Designing a nanobody against ribosomal protein uL29

The bacterial large ribosomal subunit protein uL29 poses a problem of mixed chemistry. Its largely helical site sets glutamates, arginines and lysines around small nonpolar patches, so a binder must cover hydrophobic surface while accommodating charges of both signs.

Target sequence: MKASEARNKTVDELREELLNLRREQFNLRMQQGTGQLAKPAQVKVARRAIARIKTVLNEMAKAGNKA

Starting nanobody: QVQLQESGGGLVQAGGSLRLSCAASGRTSGIHRMGWYRQAPGKERELVATIYRLGLSEYADSVRGRFTIARDNAKNTVYLQMNSLNPEDTAVYYCNADVFNPATGSYEEYWGQGTQVTVSS

Backbone model:
Amino acid sequence: MKASEARNKTVDELREELLNLRREQFNLRMQQGTGQLAKPAQVKVARRAIARIKTVLNEMAKAGNKA
Amino acid sequence: QVQLQESGGGLVQAGGSLRLSCAASGRTSGIHRMGWYRQAPGKERELVATIYRLGLSEYADSVRGRFTIARDNAKNTVYLQMNSLNPEDTAVYYCNADVFNPATGSYEEYWGQGTQVTVSS
């Protein structure tokens, strides 16, 4: 996802997606630890997606700092 | 239980374009991520593009800038627009979905049957 596409979402939607991605990341780490990880590219994808959501949330926090 | 139906594959000349579609049915509200993988003869299946529920997307380096993944949540369908195709893009393209099952707390993977894309020189 491009960061511009994420900016059309609410903070609550982005936070929920971040929780989903962290859950996916945990699941992938468990699979890796048991030797069952079949799709190692997904580890990188999940990490990148988490980073992009965090970036957008930080940008939104800066925009909202003018309380 | 999610079923995936692919369409849009075919034969195209180098430099051409194709649009793949993957329609999901069943428990689509649980779909966490959808994406496309491809497998050329004699090669391992590789990630092409993936998209999360909110539209976060990622691409393999070999297709970045040429392929675009998009998601239509109303139709539970994911599209792969493939532009500037070259013969190295020739492969069977598989739709993939990762579905969270709240009853088990785990993710379940579903695959389509695949659609052939052939790019002639």
């Amino acid at each position: 996802m491009k960061a511009s596409e994420a900016r059309n979402k609410t903070v609550d939607e982005l936070r929920e997606e971040l929780l989903n991605l962290r859950r996916e990341q945990f699941n992938l780490r468990m699979q890796q630890g048991t030797g069952q990880l079949a799709k190692p590219a997904q580890v990188k994808v999940a990490r990148r997606a988490i980073a992009r959501i965090k970036t957008v949330l930080n940008e939104m926090a800066k925009a909202g700092n003018k309380a | 239980q999610v079923q995936l139906q692919e369409s849009g594959g075919g034969l195209v000349q180098a430099g051409g374009s194709l649009r793949l579609s993957c329609a999901a049915s069943g428990r689509t509200s649980g779909i966490h991520r959808m994406g496309w993988y491809r497998q050329a003869p004699g090669k391992e299946r590789e990630l092409v593009a993936t998209i999360y529920r909110l539209g976060l997307s990622e691409y393999a380096d070999s297709v970045r800038g040429r392929f675009t993944i998009a998601r239509d949540n109303a139709k539970n369908t994911v599209y792969l627009q493939m532009n500037s195709l070259n013969p190295e893009d020739t492969a069977v393209y598989y739709c993939n979905a990762d579905v969270f099952n709240p009853a088990t707390g785990s993710y379940e993977e579903y695959w389509g049957q695949g659609t052939q894309v052939t790019v002639s020189s």

All structures and binding outcomes here are computed, not measured. Numbering is sequential along each chain and follows no antibody scheme. Each trial edits the best nanobody so far, called the parent, and its edits are dropped unless stated otherwise.

1. The predicted outcome of proline in place of Leu54, in CDR2, is a loss of binding. The leucine rests against target Glu13, Leu14 and Glu17, whereas the variant cannot be placed reliably. Proline may both shrink this contact and distort the loop.

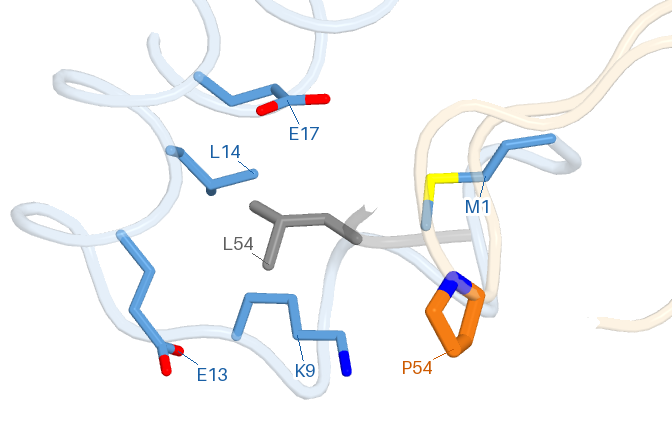
Proline in place of Leu54, laid onto the parent's pose near target Glu13, Leu14 and Glu17, with the old side chain gray, the new one orange and target residues blue. These views use one predicted model apiece and draw its polar contacts as dashes; only those that persist from model to model count as bonds in the text.

2. Aspartate in place of Glu58 (CDR2), with tyrosine in place of Phe100 (CDR3), appears beneficial to predicted binding. Either acid touches target Val45 and forms salt bridges with Arg48 and Arg52, and either ring lies against target Arg23. These contacts do not explain the gain, and neither edit can be credited alone. Both are carried forward.

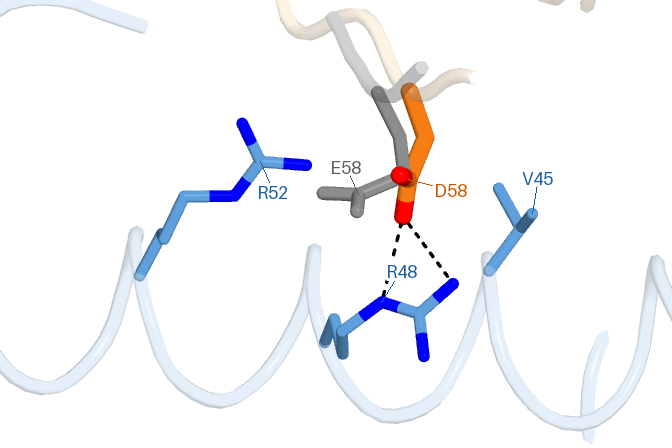
Aspartate in place of Glu58, with target Val45, Arg48 and Arg52.

3. Against the parent, arginine in place of Tyr107, in CDR3, is predicted to bind worse. The tyrosine covers target Arg23, Glu24 and Asn27 and hydrogen-bonds to the target backbone. Arginine keeps only the Asn27 contact and approaches target Lys39, so lost packing and charge repulsion probably both matter.

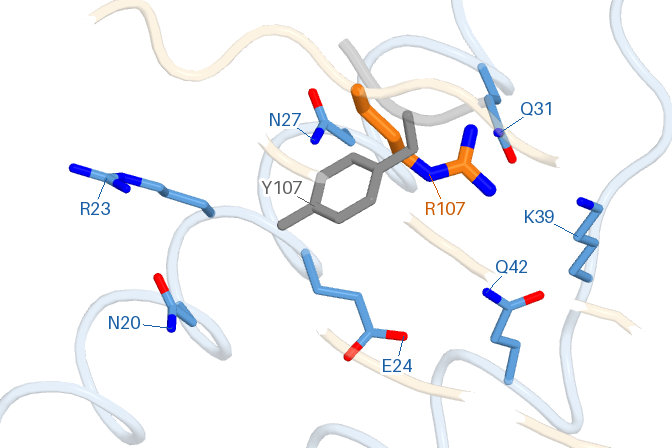
Arginine in place of Tyr107, with target Arg23, Glu24, Asn27 and Lys39.

4. The modelled outcome of isoleucine in place of Leu56, threonine in place of Ser57 and phenylalanine in place of Tyr100 is weaker binding. In CDR2, residue 56 keeps target Ile53 but trades Met1 for Ala49 and Arg52, while the other edited positions keep their partners. Binder His32 and Tyr107 also lose contacts, suggesting a wider shift.

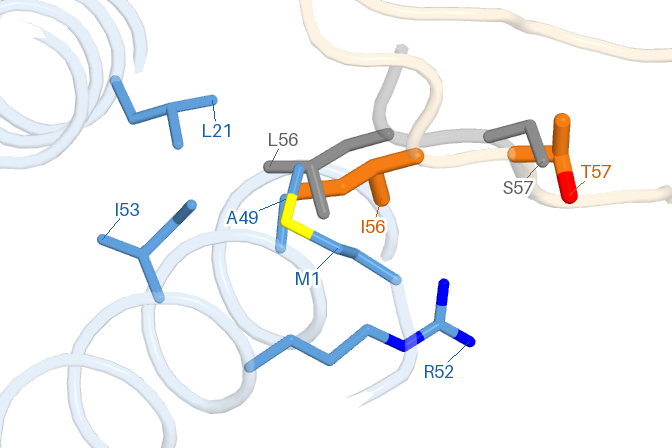
Isoleucine in place of Leu56 and threonine in place of Ser57, with target Met1, Ala49, Arg52 and Ile53.

5. Lysine in place of Leu56, with leucine in place of Ser57, appears highly detrimental to predicted binding. In the parent, Leu56 touches target Met1 and Ile53, and the Ser57 backbone bonds to target Arg52. The variant has no dependable pose, possibly because a charge suits that nonpolar patch poorly.

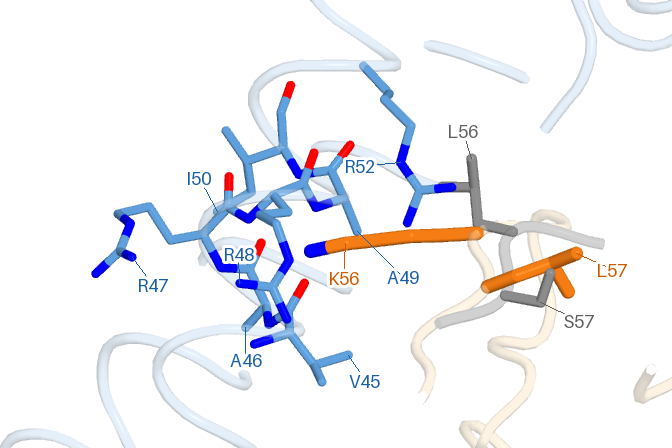
Lysine in place of Leu56 and leucine in place of Ser57, laid onto the parent's pose near target Ala49 and Arg52.

6. Compared with the parent, histidine in place of Leu54 is predicted to bind worse. Leucine reaches target Met1, Lys9, Glu13, Leu14 and Glu17, while histidine lies against Glu17 alone and adds a backbone hydrogen bond to Lys9. A flat, polar ring seems to fit their aliphatic portions less well.

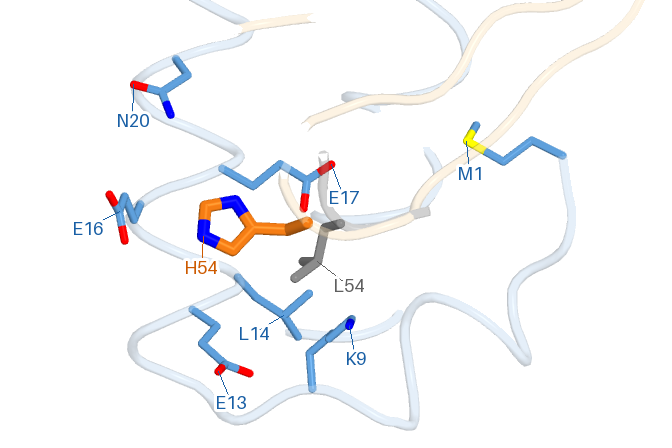
Histidine in place of Leu54, with target Lys9, Leu14 and Glu17.

7. The computed outcome of asparagine in place of Asp58 is a large loss of binding, and no convincing complex emerges. Asparagine is about the same size but neutral, which points to the aspartate's salt bridges with target Arg48 and Arg52 as an anchor.

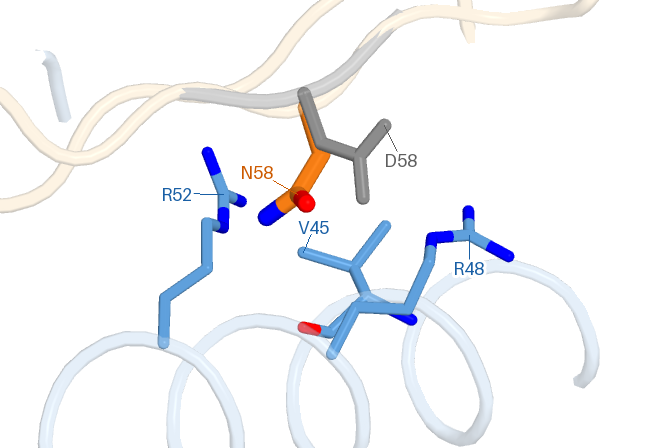
Asparagine in place of Asp58, laid onto the parent's pose near target Val45, Arg48 and Arg52.

8. Combining tyrosine in place of Arg33 (CDR1), phenylalanine in place of Tyr52 (CDR2) and lysine in place of Glu109 (CDR3) appears very harmful to predicted binding. The edits remove a salt bridge and a hydrogen bond to target Glu24, and reverse the charge that pairs with target Lys39. The new pose is uncertain, and this trial cannot apportion the loss.

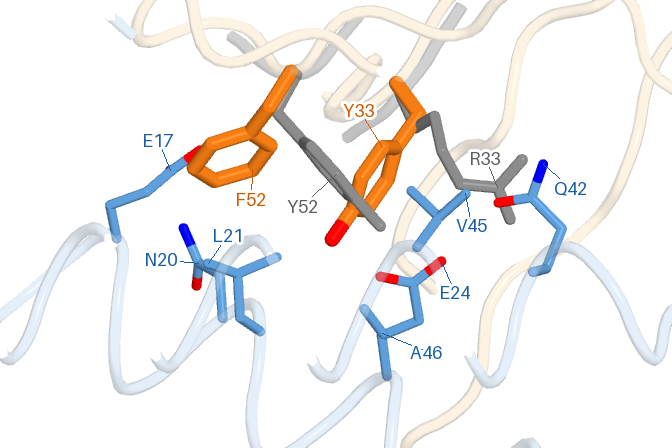
Phenylalanine in place of Tyr52 and tyrosine in place of Arg33, laid onto the parent's pose near target Leu21, Glu24 and Gln42.

9. Relative to the parent, tyrosine in place of Arg33 alone is predicted to bind better. Arginine pairs with target Glu24 and bonds to Gln42, whereas tyrosine lies against both and hydrogen-bonds to target Lys39. Binder Tyr52 also gains a bond to target Gln42. A neutral ring may suit a spot between opposite charges, and the loss in trial 8 likely involves its other edits. This variant becomes the parent.

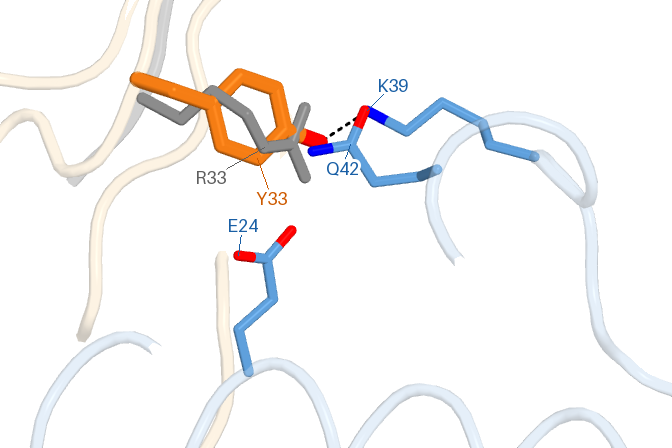
Tyrosine in place of Arg33, with target Glu24, Lys39 and Gln42.

10. The predicted outcome of threonine in place of Ser57, asparagine in place of Asp98 (CDR3) and phenylalanine in place of Tyr107 is a gain in binding. Threonine keeps the backbone bond to target Arg52 and adds contact with Met1. Residue 98 goes from grazing target Lys39 to having no regular partner, and phenylalanine covers the same residues as tyrosine. Binder Leu54 also gains a backbone bond to target Glu17. A better-seated CDR2 may be responsible, though no edit is isolated. All three are kept.

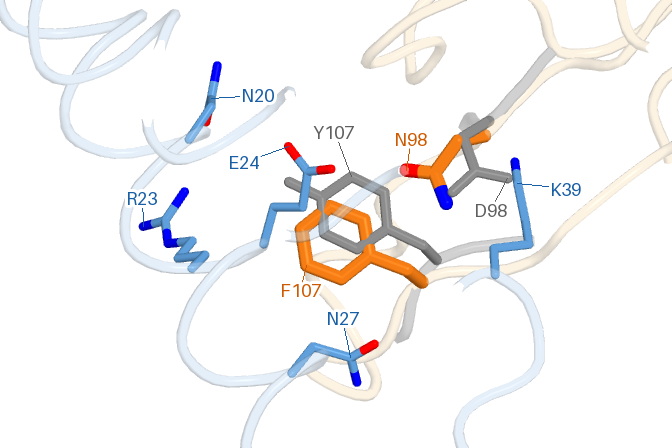
Phenylalanine in place of Tyr107 and asparagine in place of Asp98, with target Arg23, Glu24, Asn27 and Lys39.

11. Asparagine in place of Asp58, tried on this parent, appears strongly detrimental to modelled binding. Again the nanobody finds no reliable pose, so the gains elsewhere seem unable to replace the charge pairing with target Arg48 and Arg52.

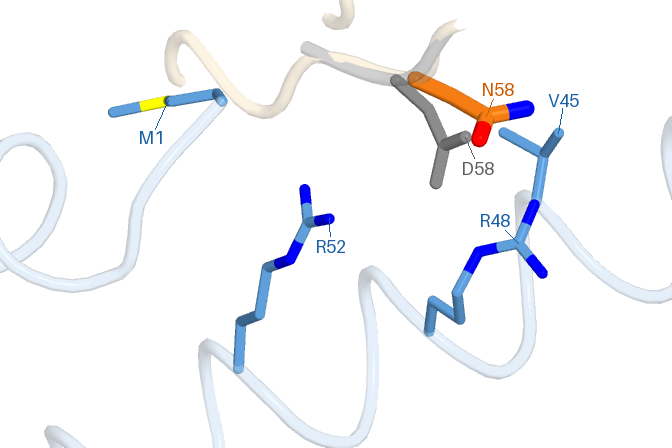
Asparagine in place of Asp58, laid onto the parent's pose near target Arg48 and Arg52.

12. Against the parent, a variant with serine in place of Tyr33, leucine in place of Gly55 (CDR2) and glutamine in place of Glu109 is predicted to bind far worse. Its placement is doubtful. It lacks the ring on target Glu24 and Gln42 and the charge paired with Lys39, and it adds bulk where glycine just brushes target Met1 and Glu5. Any of these could contribute.

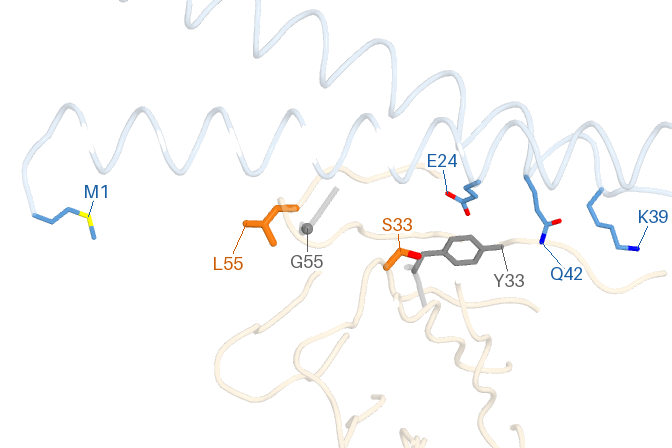
Serine in place of Tyr33 and leucine in place of Gly55, with target Met1, Glu24, Lys39 and Gln42.

13. The expected outcome of isoleucine in place of Leu54 and glutamate in place of Asp58 is a large loss of binding. Isoleucine loses target Lys9 and the backbone bond to Glu17. Glutamate touches target Val45 and Arg48 but forms neither salt bridge. It makes both in the starting design, so its fit probably depends on its surroundings.

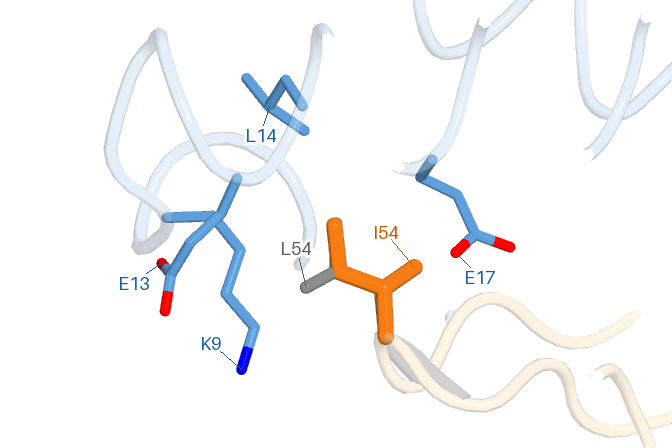
Isoleucine in place of Leu54, with target Lys9, Glu13, Leu14 and Glu17.

14. Combining arginine in place of Thr50, isoleucine in place of Leu54 and tyrosine in place of Thr57 appears severely detrimental to predicted binding. The parent's small CDR2 threonines sit against target Val45 and Met1, respectively. Larger residues may crowd these spots, but there is no trustworthy pose to confirm it.

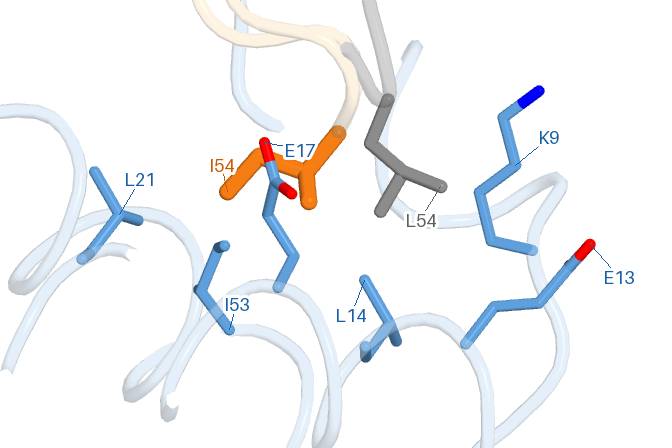
Isoleucine in place of Leu54, laid onto the parent's pose near target Glu13, Leu14 and Glu17.

15. Compared with the parent, a variant with asparagine in place of Arg53 (CDR2), proline in place of Thr57 and tryptophan in place of Phe107 is predicted to bind much worse. Asparagine gives up a salt bridge to target Glu17, and proline loses target Met1 and the backbone bond to Arg52. Tryptophan keeps the old ring's partners, making CDR2 the likelier source of the loss.

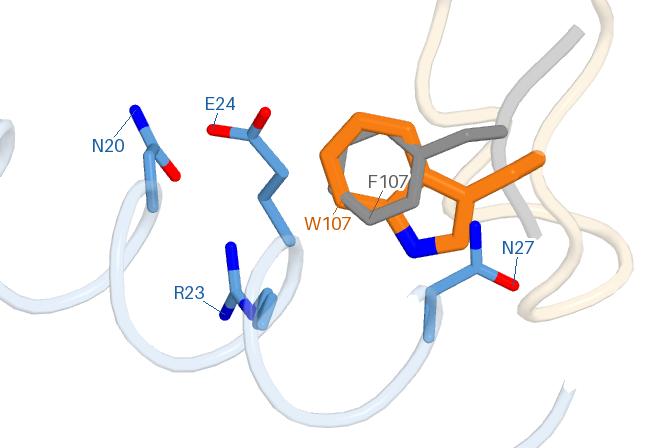
Tryptophan in place of Phe107, with target Arg23, Glu24 and Asn27.

16. The computed outcome of arginine in place of Tyr33 and serine in place of Thr57, both starting residues, is a large loss of binding. Arginine regains its salt bridge to target Glu24, but the ring's packing and bond to target Lys39 disappear. Serine meets target Met1 through a backbone bond instead of packing. This agrees with trial 9, although either edit may contribute.

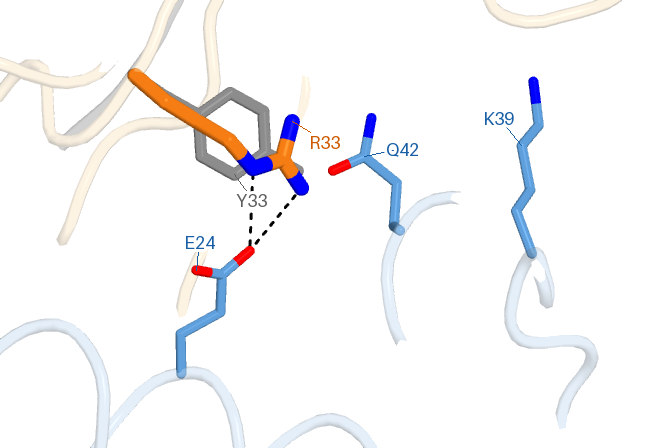
Arginine in place of Tyr33, with target Glu24, Lys39 and Gln42.

17. Leucine in place of His32 (CDR1), with tryptophan in place of Phe107, appears highly detrimental to predicted binding. Histidine fits against target Asn20, Leu21 and Glu24 and hydrogen-bonds to that glutamate, while leucine reaches only Asn20. Tryptophan again keeps the old ring's partners, which points toward position 32 without excluding a cost from the larger ring.

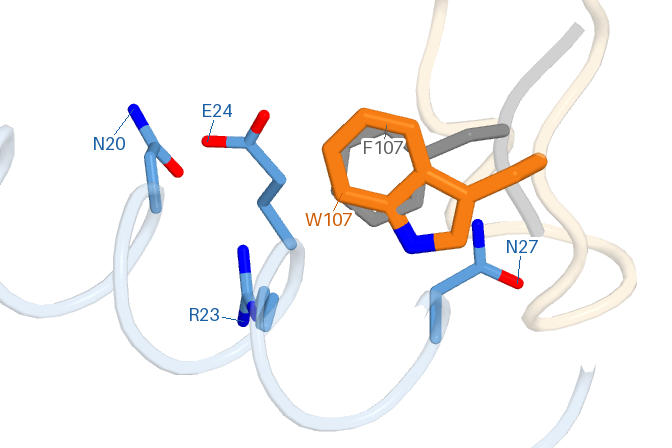
Tryptophan in place of Phe107, with target Asn20, Arg23, Glu24 and Asn27.

18. Relative to the parent, phenylalanine in place of Leu54 with valine in place of Phe107 is predicted to bind far worse. No clear binding mode emerges. Phenylalanine may be too bulky near target Leu14, and valine too short to span target Arg23, Glu24 and Asn27.

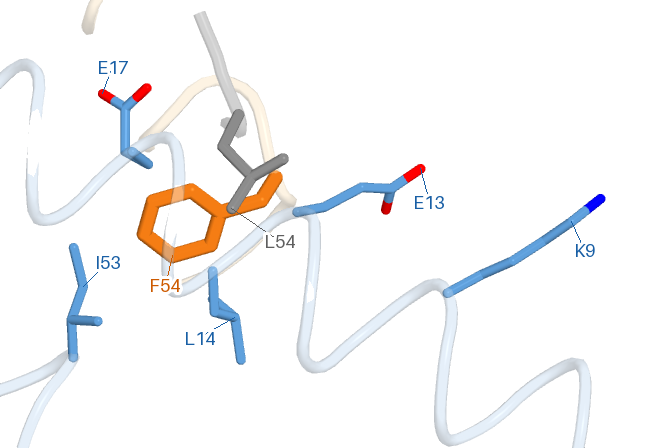
Phenylalanine in place of Leu54, with target Glu13, Leu14 and Glu17.

19. The modelled outcome of tryptophan in place of Leu54, isoleucine in place of Thr57 and alanine in place of Asn96 (CDR3) is a large loss of binding. Tryptophan leaves target Glu13 and Leu14 for Leu21 and Ile53, and binder His32 loses its own contact with target Leu21. Isoleucine exchanges packing against target Met1 for a backbone bond, and alanine loses only a glancing contact with target Lys39. The large ring may be disturbing its neighbours.

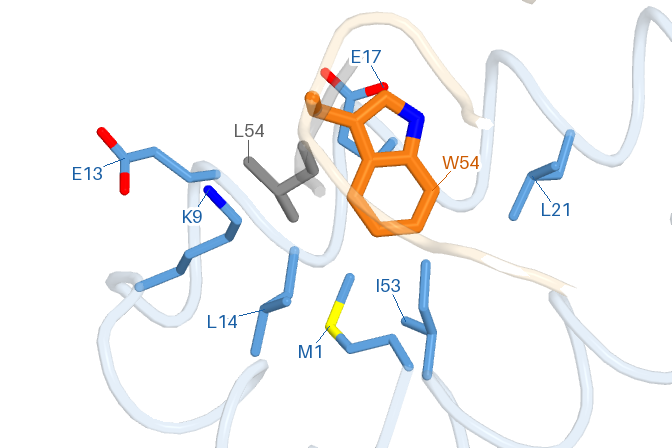
Tryptophan in place of Leu54, with target Lys9, Glu17, Leu21 and Ile53.

The best design overall comes from trial 10 and differs from the start by Tyr33, Thr57, Asp58, Asn98, Tyr100 and Phe107. Its predicted binding is far better than the start's, with moderate confidence in the modelled interface.

Final sequence: QVQLQESGGGLVQAGGSLRLSCAASGRTSGIHYMGWYRQAPGKERELVATIYRLGLTDYADSVRGRFTIARDNAKNTVYLQMNSLNPEDTAVYYCNANVYNPATGSFEEYWGQGTQVTVSS

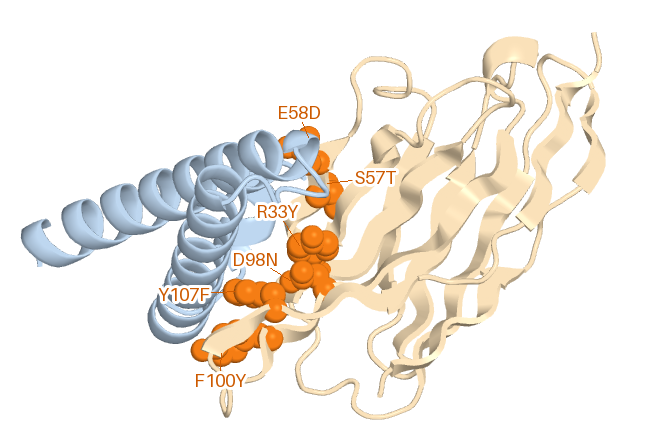
The final complex, with the target pale blue, the binder pale orange and side chains that differ from the start as orange spheres.

For this target, single edits show the predictions favoring an acid at binder position 58 facing target Arg48 and Arg52, leucine at 54 against target Leu14 and Glu17, and tyrosine at 33 between target Glu24 and Lys39. They also favor an aromatic ring over arginine at binder position 107, across target Arg23, Glu24 and Asn27.

Combined edits suggest, less firmly, keeping binder His32 and Tyr52 to hydrogen-bond with target Glu24, binder Arg53 and Glu109 to pair with target Glu17 and Lys39, a nonpolar leucine at binder position 56, and small side chains at 50 and 57. The predictions disfavor neutralizing binder position 58 or putting proline or histidine at 54, and they hint at avoiding extra bulk in CDR2 and positive charge near target Lys39.